Substitutions in a minibinder against a chlamydial type III secretion chaperone

The target, a type III secretion system chaperone from Chlamydiia (possibly one domain of it): MPAHTFESLLRELSEKIQLPLESSSNNNISLKLKDNEVVLQKDSKQPFLIISFEIAEIPIGRYRENLLREALKFNALNQLHAGVFAFSKKEQKLILFEMLPFSDISADQVFSIMQLLSEKVSLWKEALNRGNTPMIDPSSQARSGGGIFGIRP

The starting binder, 70 residues long: SREEREAERAERYFKDVFQKFIRGEMSEEEVEKELLKYYKEFERLIEYLLKHGFKIPKYLYFFYYFILKQ

This is the structural model for those sequences.
């Protein structure tokens, strides 16, 4: 059954995961999913649920601009895969997120997407900790220490 | 229709912004400035695509999130 509101989605999701979920005053909820924190958020302008995970802080500079360019290229090449790489300028963090119309989703689908994205986030955190960027082809040089482009779970 | 023509112009414009950014012809700051300057047109493009059931390209979602998290 599709969720109709953020509140009804949270209620159904709470029942599914057997944890109380309460939205904050700004229509946000954070929860821990294994080793990653996910934020569920109601968009203020469009009827979207936003599911987001923080991956890593990337400080301002040329590396960041190159990383964002590669993220946009990767997003364009992977339209069918769940997850959109994004950037939070406020927190200076690389993000993996999904934006879903409320009319099209259920709590089961949201939970499945959260788990899928969490697995991708873990892979990315691990790769970045090793100094690799395997999901983003190196734009500054050919065939650097980057990993395989477009990996799917 | 008038709505369709407006959406086509906006799509061409934001696709051009995307292309310039990935080619290195625009900086991150310049992209932000253009998106904020034309935010109404951007928002109307998103609404148009949703209204007519068109698939929204991920680069537009990237831009949307990028503005949202200013």
């Amino acid at each position: 059954m599709p969720a109709h509101t953020f509140e009804s989605l949270l209620r159904e999701l709470s029942e599914k995961i057997q944890l109380p979920l309460e939205s904050s005053s700004n229509n946000n909820i954070s929860l821990k999913l294994k080793d990653n924190e996910v934020v569920l958020q109601k968009d203020s302008k469009q009827p979207f649920l936003i599911i987001s995970f923080e991956i890593a802080e990337i400080p301002i500079g040329r590396y960041r601009e190159n990383l964002l360019r590669e993220a946009l290229k990767f997003n364009a090449l992977n339209q069918l895969h769940a997850g959109v790489f994004a950037f939070s300028k406020k927190e200076q963090k690389l993000i993996l997120f999904e934006m879903l119309p409320f009319s099209d989703i259920s709590a089961d689908q949201v939970f499945s997407i959260m788990q899928l994205l969490s697995e991708k986030v873990s892979l990315w955190k691990e790769a970045l900790n090793r100094g690799n960027t395997p999901m983003i082809d190196p734009s500054s040089q050919a065939r650097s220490g980057g990993g395989i482009f477009g990996i799917r779970p | 229709s008038r709505e369709e023509r407006e959406a086509e112009r906006a799509e061409r414009y934001f696709k051009d912004v995307f292309q310039k950014f990935i080619r290195g012809e625009m900086s991150e700051e310049e992209v932000e400035k253009e998106l904020l300057k034309y935010y109404k047109e951007f928002e109307r493009l998103i609404e148009y695509l949703l209204k007519h059931g068109f698939k929204i390209p991920k680069y537009l979602y990237f831009f949307y999130y990028f503005i949202l998290k200013q």

The site on the target spanned a helical face carrying Arg64, Glu65, Leu68, Arg69 and Leu72, a loop from Asn78 to Gly83, and strands bearing Val84 to Ser88, Phe97 and Met99. Lys89 and Phe149 lay in other loops. All structures and binding effects described here came from a prediction model, with no laboratory measurement behind them. Each round was made on, and compared with, the template, meaning the best design so far.

Round 1. With E43W/K58H, predicted affinity decreased. Binder Lys58, in helix 3, had lain against target Asn75, Gln79 and Val84 and hydrogen-bonded to the backbone of Asn78, His81 and Gly83. Histidine touched only Asn75 and Ala76. In binder helix 2, Glu43 had grazed target Lys45, whereas tryptophan leaned on Gln46. Losing lysine's reach into the loop was a plausible cost, but the two substitutions were not separated.

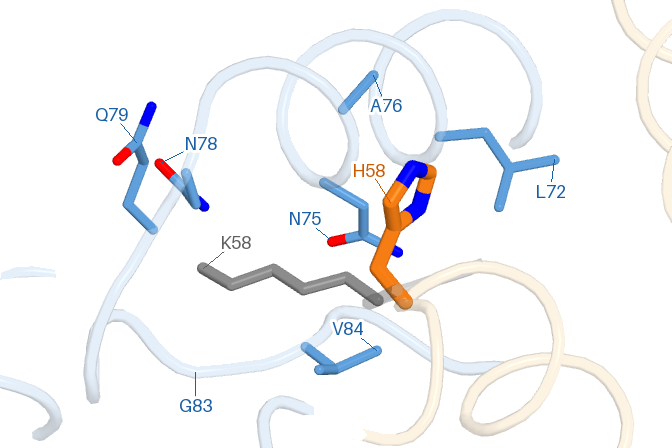
K58H near target Asn75, Asn78 and Gly83, with the old side chain gray, the new one orange and target residues blue, as in all the close-ups. Dashes in these pictures mark polar contacts in a single prediction; the text follows the consensus of the predictions, so the two can differ.

Round 2. When F62M was introduced, the computed verdict was impaired binding. Phe62, in binder helix 3, had nestled among target Leu68, Leu72, Phe85 and Ala86. Methionine kept only Leu72 and Ala86, suggesting that a slim, flexible chain filled this hydrophobic patch less well.

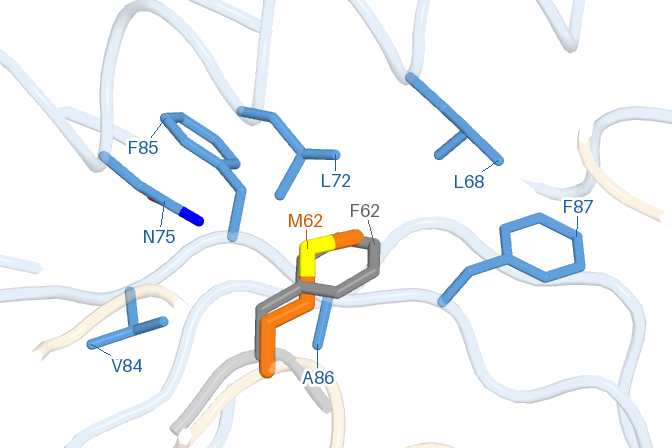
F62M beside target Leu68, Leu72, Phe85 and Ala86.

Round 3. In terms of predicted binding, E28Q was a large step backward. Glu28, in binder helix 2, had formed a salt bridge with target Arg64 and a backbone hydrogen bond with Glu65, while resting against Glu65 and Leu68. Glutamine removed the charge, but the model could not place this binder reliably, so there were no new contacts to explain the drop.

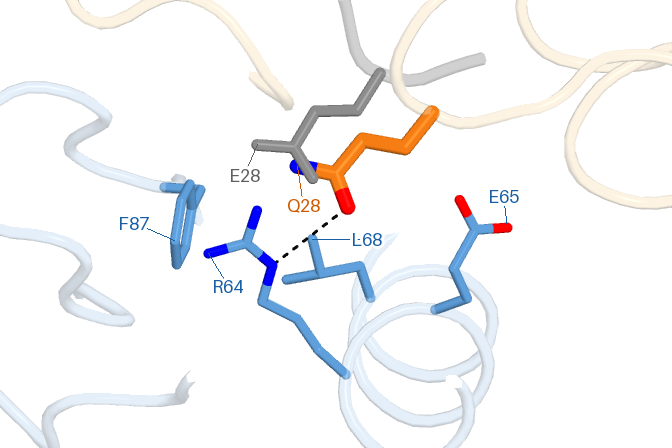
E28Q with target Arg64, Glu65 and Leu68.

Round 4. The binder bearing E28Q/E47L was predicted to stick far worse than the template. Binder Glu47, also in helix 2, had hydrogen-bonded to target Gln46, which a leucine side chain cannot do. Again no trustworthy complex emerged. Since E28Q alone had already caused a large drop, this said little about position 47.

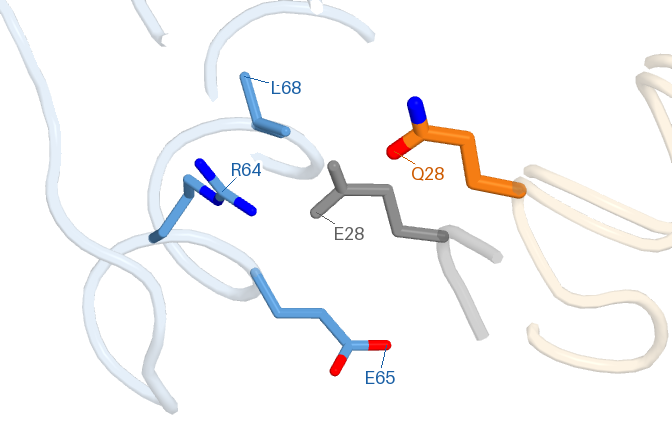
The E28Q substitution of this pair, with target Arg64, Glu65 and Leu68.

Round 5. With F62L, predicted affinity increased. Binder Leu62 retained phenylalanine's partners, target Leu68, Leu72, Phe85 and Ala86, and added Ala71. The binder shifted, bringing its Phe21 to target Glu65 and its Ile22 to Phe149, while its Leu50 left Phe48 and its Tyr61 left Met99. Leucine's compact, branched end probably fitted the patch better than a ring or methionine did. F62L became part of the template.

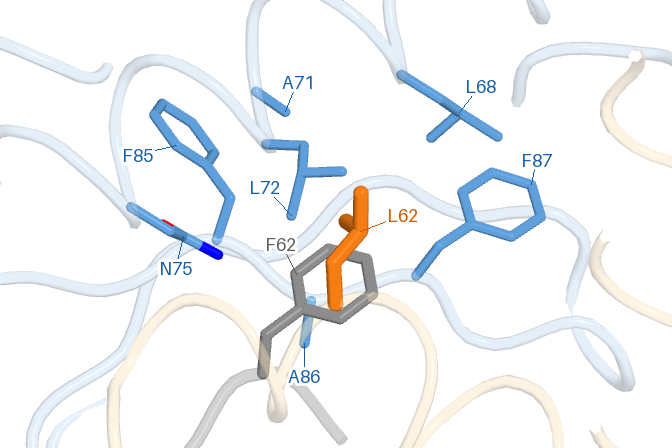
F62L among target Leu68, Ala71, Leu72, Phe85 and Ala86.

Round 6. For E28L, the computed verdict was essentially no change, and the template kept glutamate. Binder Leu28 gave up the salt bridge but lay against target Arg64, Glu65 and Leu68 and preserved the backbone hydrogen bond to Glu65. The charge was therefore dispensable on this template. Nonpolar contact may have compensated in a way glutamine could not, although glutamine had been tried before F62L.

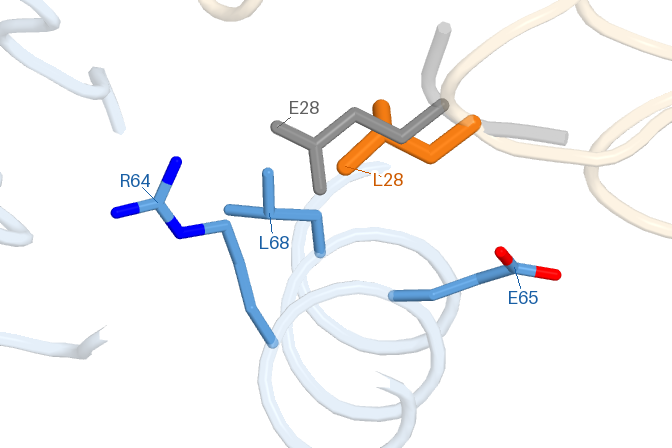
E28L against target Arg64, Glu65 and Leu68.

Round 7. As far as modelled binding went, E32Q was a major setback. Glu32, in binder helix 2, had made a salt bridge with target Lys89. Glutamine still touched that lysine and hydrogen-bonded to it, so the likely loss was the charge attraction, which a neutral amide cannot supply.

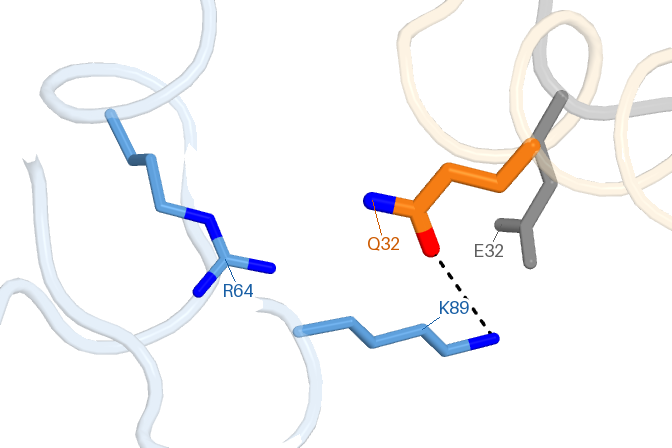
E32Q with target Lys89 and Arg64.

Round 8. The binder carrying L62V was expected to hold the target much less well. Binder Val62 kept target Ala71 and Leu72 and made a main-chain hydrogen bond with Phe87, but lost Leu68, Phe85 and Ala86. One carbon shorter than leucine, valine was probably too small to span the patch.

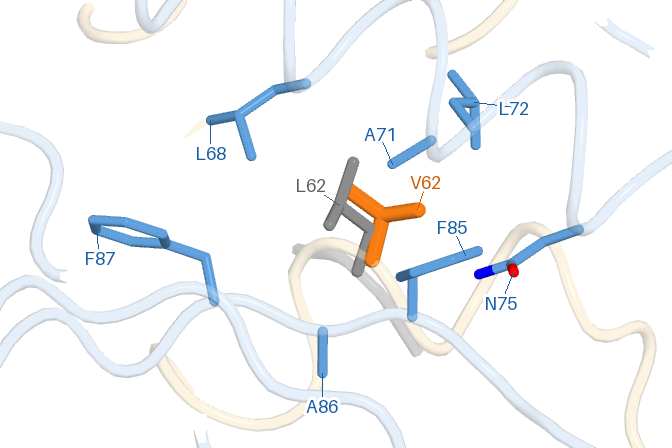
L62V near target Leu68, Ala71, Leu72 and Phe87.

Round 9. With Q19M/Y61I, predicted affinity fell sharply. In binder helix 1, Gln19 had brushed target Ile148 and Phe149, while methionine found no lasting partner. In helix 3, Tyr61 had covered target Val84 and Phe97, while isoleucine met Phe97 and Met99. The binder moved, and its Phe18 lost target Leu72 and its Ile22 lost Phe149, despite new contacts elsewhere. That rearrangement may have been the cost, but neither substitution could be singled out.

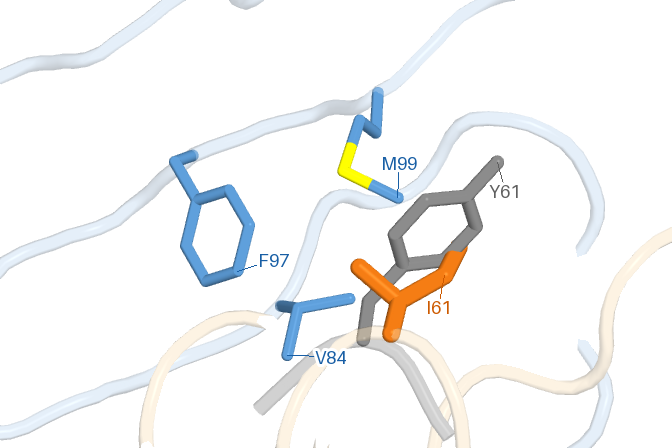
Y61I with target Val84, Phe97 and Met99, the old binder laid onto the new pose.

Round 10. On introducing P57S, the computed verdict was severe impairment. Neither proline nor serine held a steady target contact from this binder loop. The binder nevertheless shifted, and its neighboring Lys58 traded hydrogen bonds to the backbone of target Asn78 and His81 for one to Gln79. Proline's rigidity may have helped position the start of helix 3.

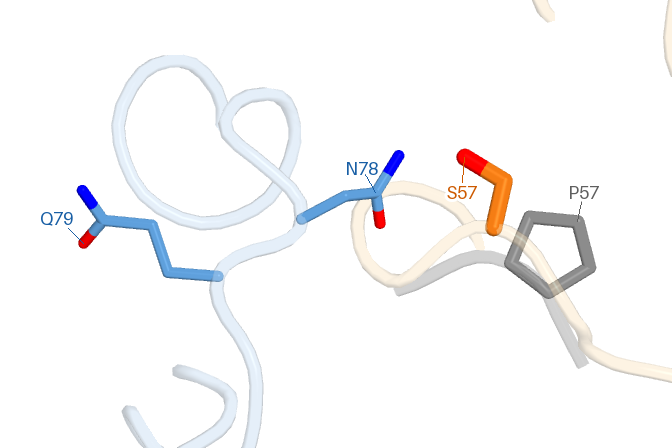
P57S near target Asn78 and Gln79.

Round 11. For predicted binding, K58V was a step down from the template. Binder Val58 touched only target Asn75, giving up Val84 and lysine's hydrogen bonds to the Asn78 and His81 backbone. The binder also shifted, and its Ile22 and Tyr59 came off target Phe149. As with histidine, the side chain seemed to lack the length and positive charge that suit a loop's backbone carbonyls.

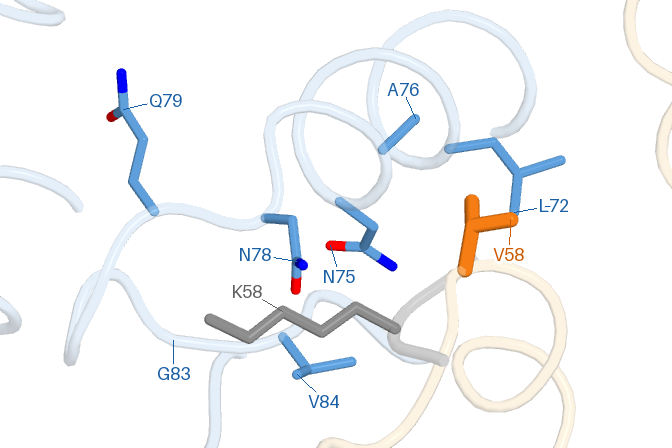
K58V beside target Asn75, Asn78 and Val84.

Round 12. The binder with F18L was predicted to stick less well than the template. At this helix 1 position, leucine touched target Leu72 and Phe149 just as phenylalanine had. Binder Phe21 lost Leu72, but other contacts were gained, so the contacts gave no clear explanation.

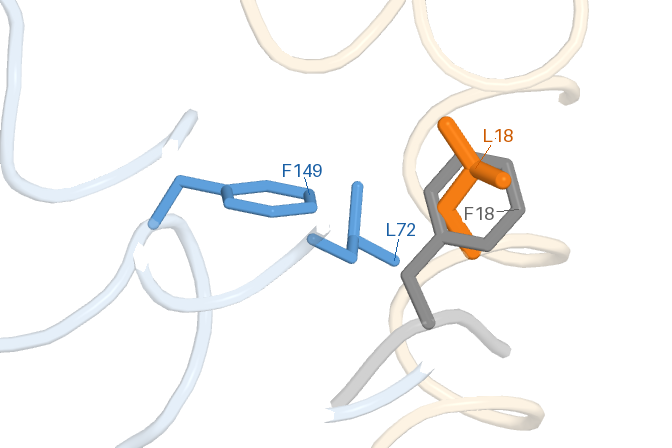
F18L with target Leu72 and Phe149.

Round 13. With I22L/F66D, predicted affinity rose. In binder helix 1, Ile22 had touched target Leu72, Lys73 and Phe149, whereas leucine met Arg69, Ile148 and Phe149. In helix 4, Phe66 had rested on target Phe87 and Lys89, whereas aspartate hydrogen-bonded to Ser88 and to the backbone of Lys89 and Lys90. Binder Glu43 also gained a salt bridge with target Lys45. A small acid plausibly suited that lysine-rich turn, though the gain belonged to the pair. Both substitutions joined the template.

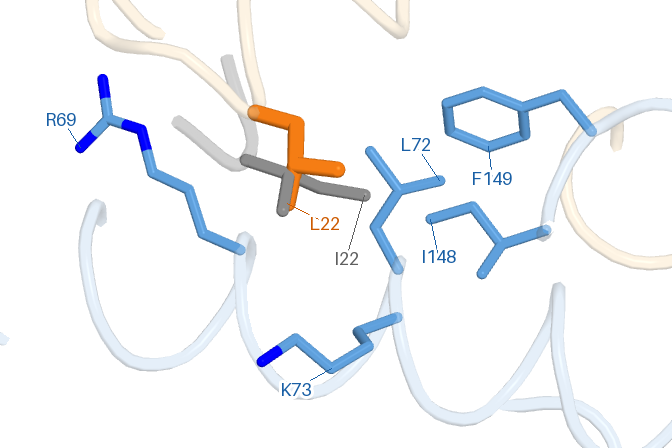
I22L among target Arg69, Leu72, Lys73, Ile148 and Phe149.

Round 14. For K58R, the model's verdict was little or no change, so lysine stayed. On this template, binder Lys58 also made a salt bridge with target Glu98. Arginine preserved that bridge, the Val84 contact and a hydrogen bond with Asn78, but lost the bonds to Gln79, His81 and Gly83. A long, positive side chain apparently mattered more than the exact hydrogen-bond pattern.

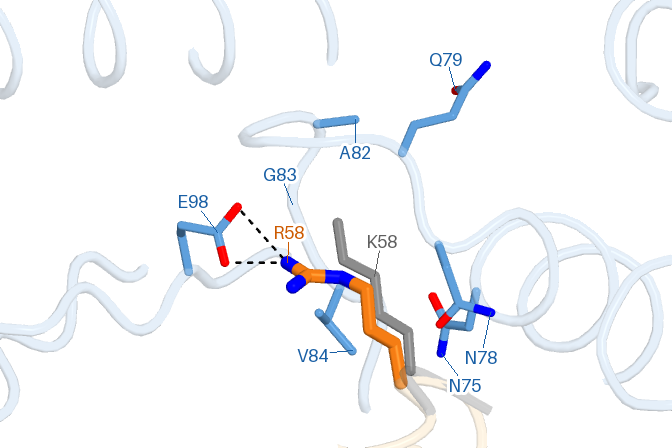
K58R with target Asn78, Val84 and Glu98.

Round 15. In terms of predicted binding, L50M was neither a gain nor a loss, and it was not kept. In binder helix 2, methionine lay against target Gln46 and Phe48 as leucine had, suggesting that either medium-sized hydrophobic residue would serve.

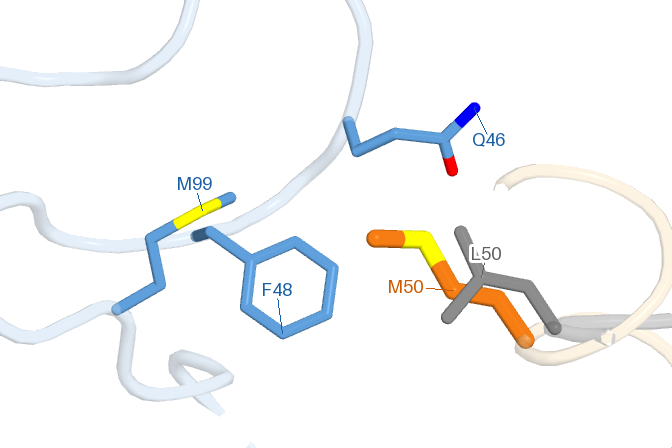
L50M beside target Gln46 and Phe48.

Round 16. The binder bearing F18M was expected to stick about as well as the template, which retained phenylalanine. Binder Met18 kept target Leu72 and Phe149. Its longer, flexible chain may have matched the ring's reach better than leucine did, though the template had changed between those rounds.

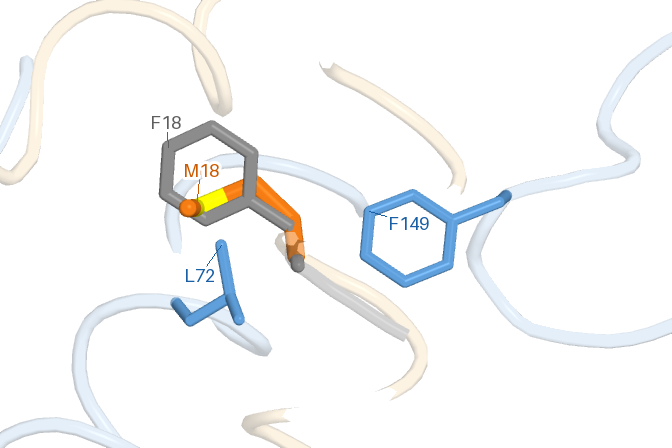
F18M with target Leu72 and Phe149.

Round 17. With K69F, predicted affinity increased. Lys69, in binder helix 4, had touched and hydrogen-bonded to target Gln41. Phenylalanine made a backbone hydrogen bond with Gln41 and settled onto Ile50, Phe97 and Met99. Binder Tyr61 also gained target Met99 and binder Leu22 gained Leu72, although binder Met26 and Leu68 lost contacts. The ring probably covered hydrophobic strand surface that lysine had left unused, and K69F was kept.

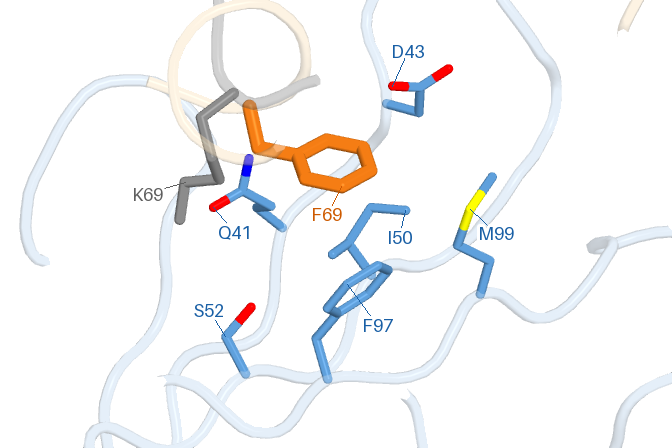
K69F against target Gln41, Ile50, Phe97 and Met99.

The best design overall carried I22L/F62L/F66D/K69F. It was predicted to bind far better than the starting binder, with a confidently modelled interface.

Its sequence: SREEREAERAERYFKDVFQKFLRGEMSEEEVEKELLKYYKEFERLIEYLLKHGFKIPKYLYLFYYDILFQ

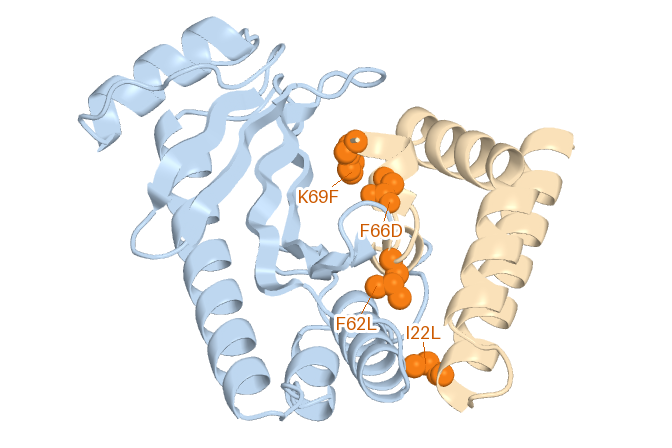
The whole final complex, with the target pale blue, the binder pale orange and the side chains that differ from the start as orange spheres.

Overall, the predictions favored well-fitted hydrophobic side chains on two parts of this target. Around target Leu72, that meant leucine at binder position 62 and phenylalanine or methionine at 18, alongside Phe21 and Leu22. Over target Phe97 and Met99, it meant phenylalanine at binder position 69, alongside Tyr61 and Tyr65. At the polar margins, they favored lysine or arginine at 58 for the target's Asn78 loop and Glu98, glutamate at 32 for Lys89, and aspartate at 66 for the Ser88 to Lys90 turn, the last tested only together with I22L. Binder position 28 accepted glutamate or leucine, position 50 accepted leucine or methionine, and Pro57 was worth keeping despite having no steady contact. The predictions argued against glutamine at 28 or 32, serine at 57, valine at 58, methionine or valine at 62, leucine at 18, and the pairs E43W/K58H and Q19M/Y61I.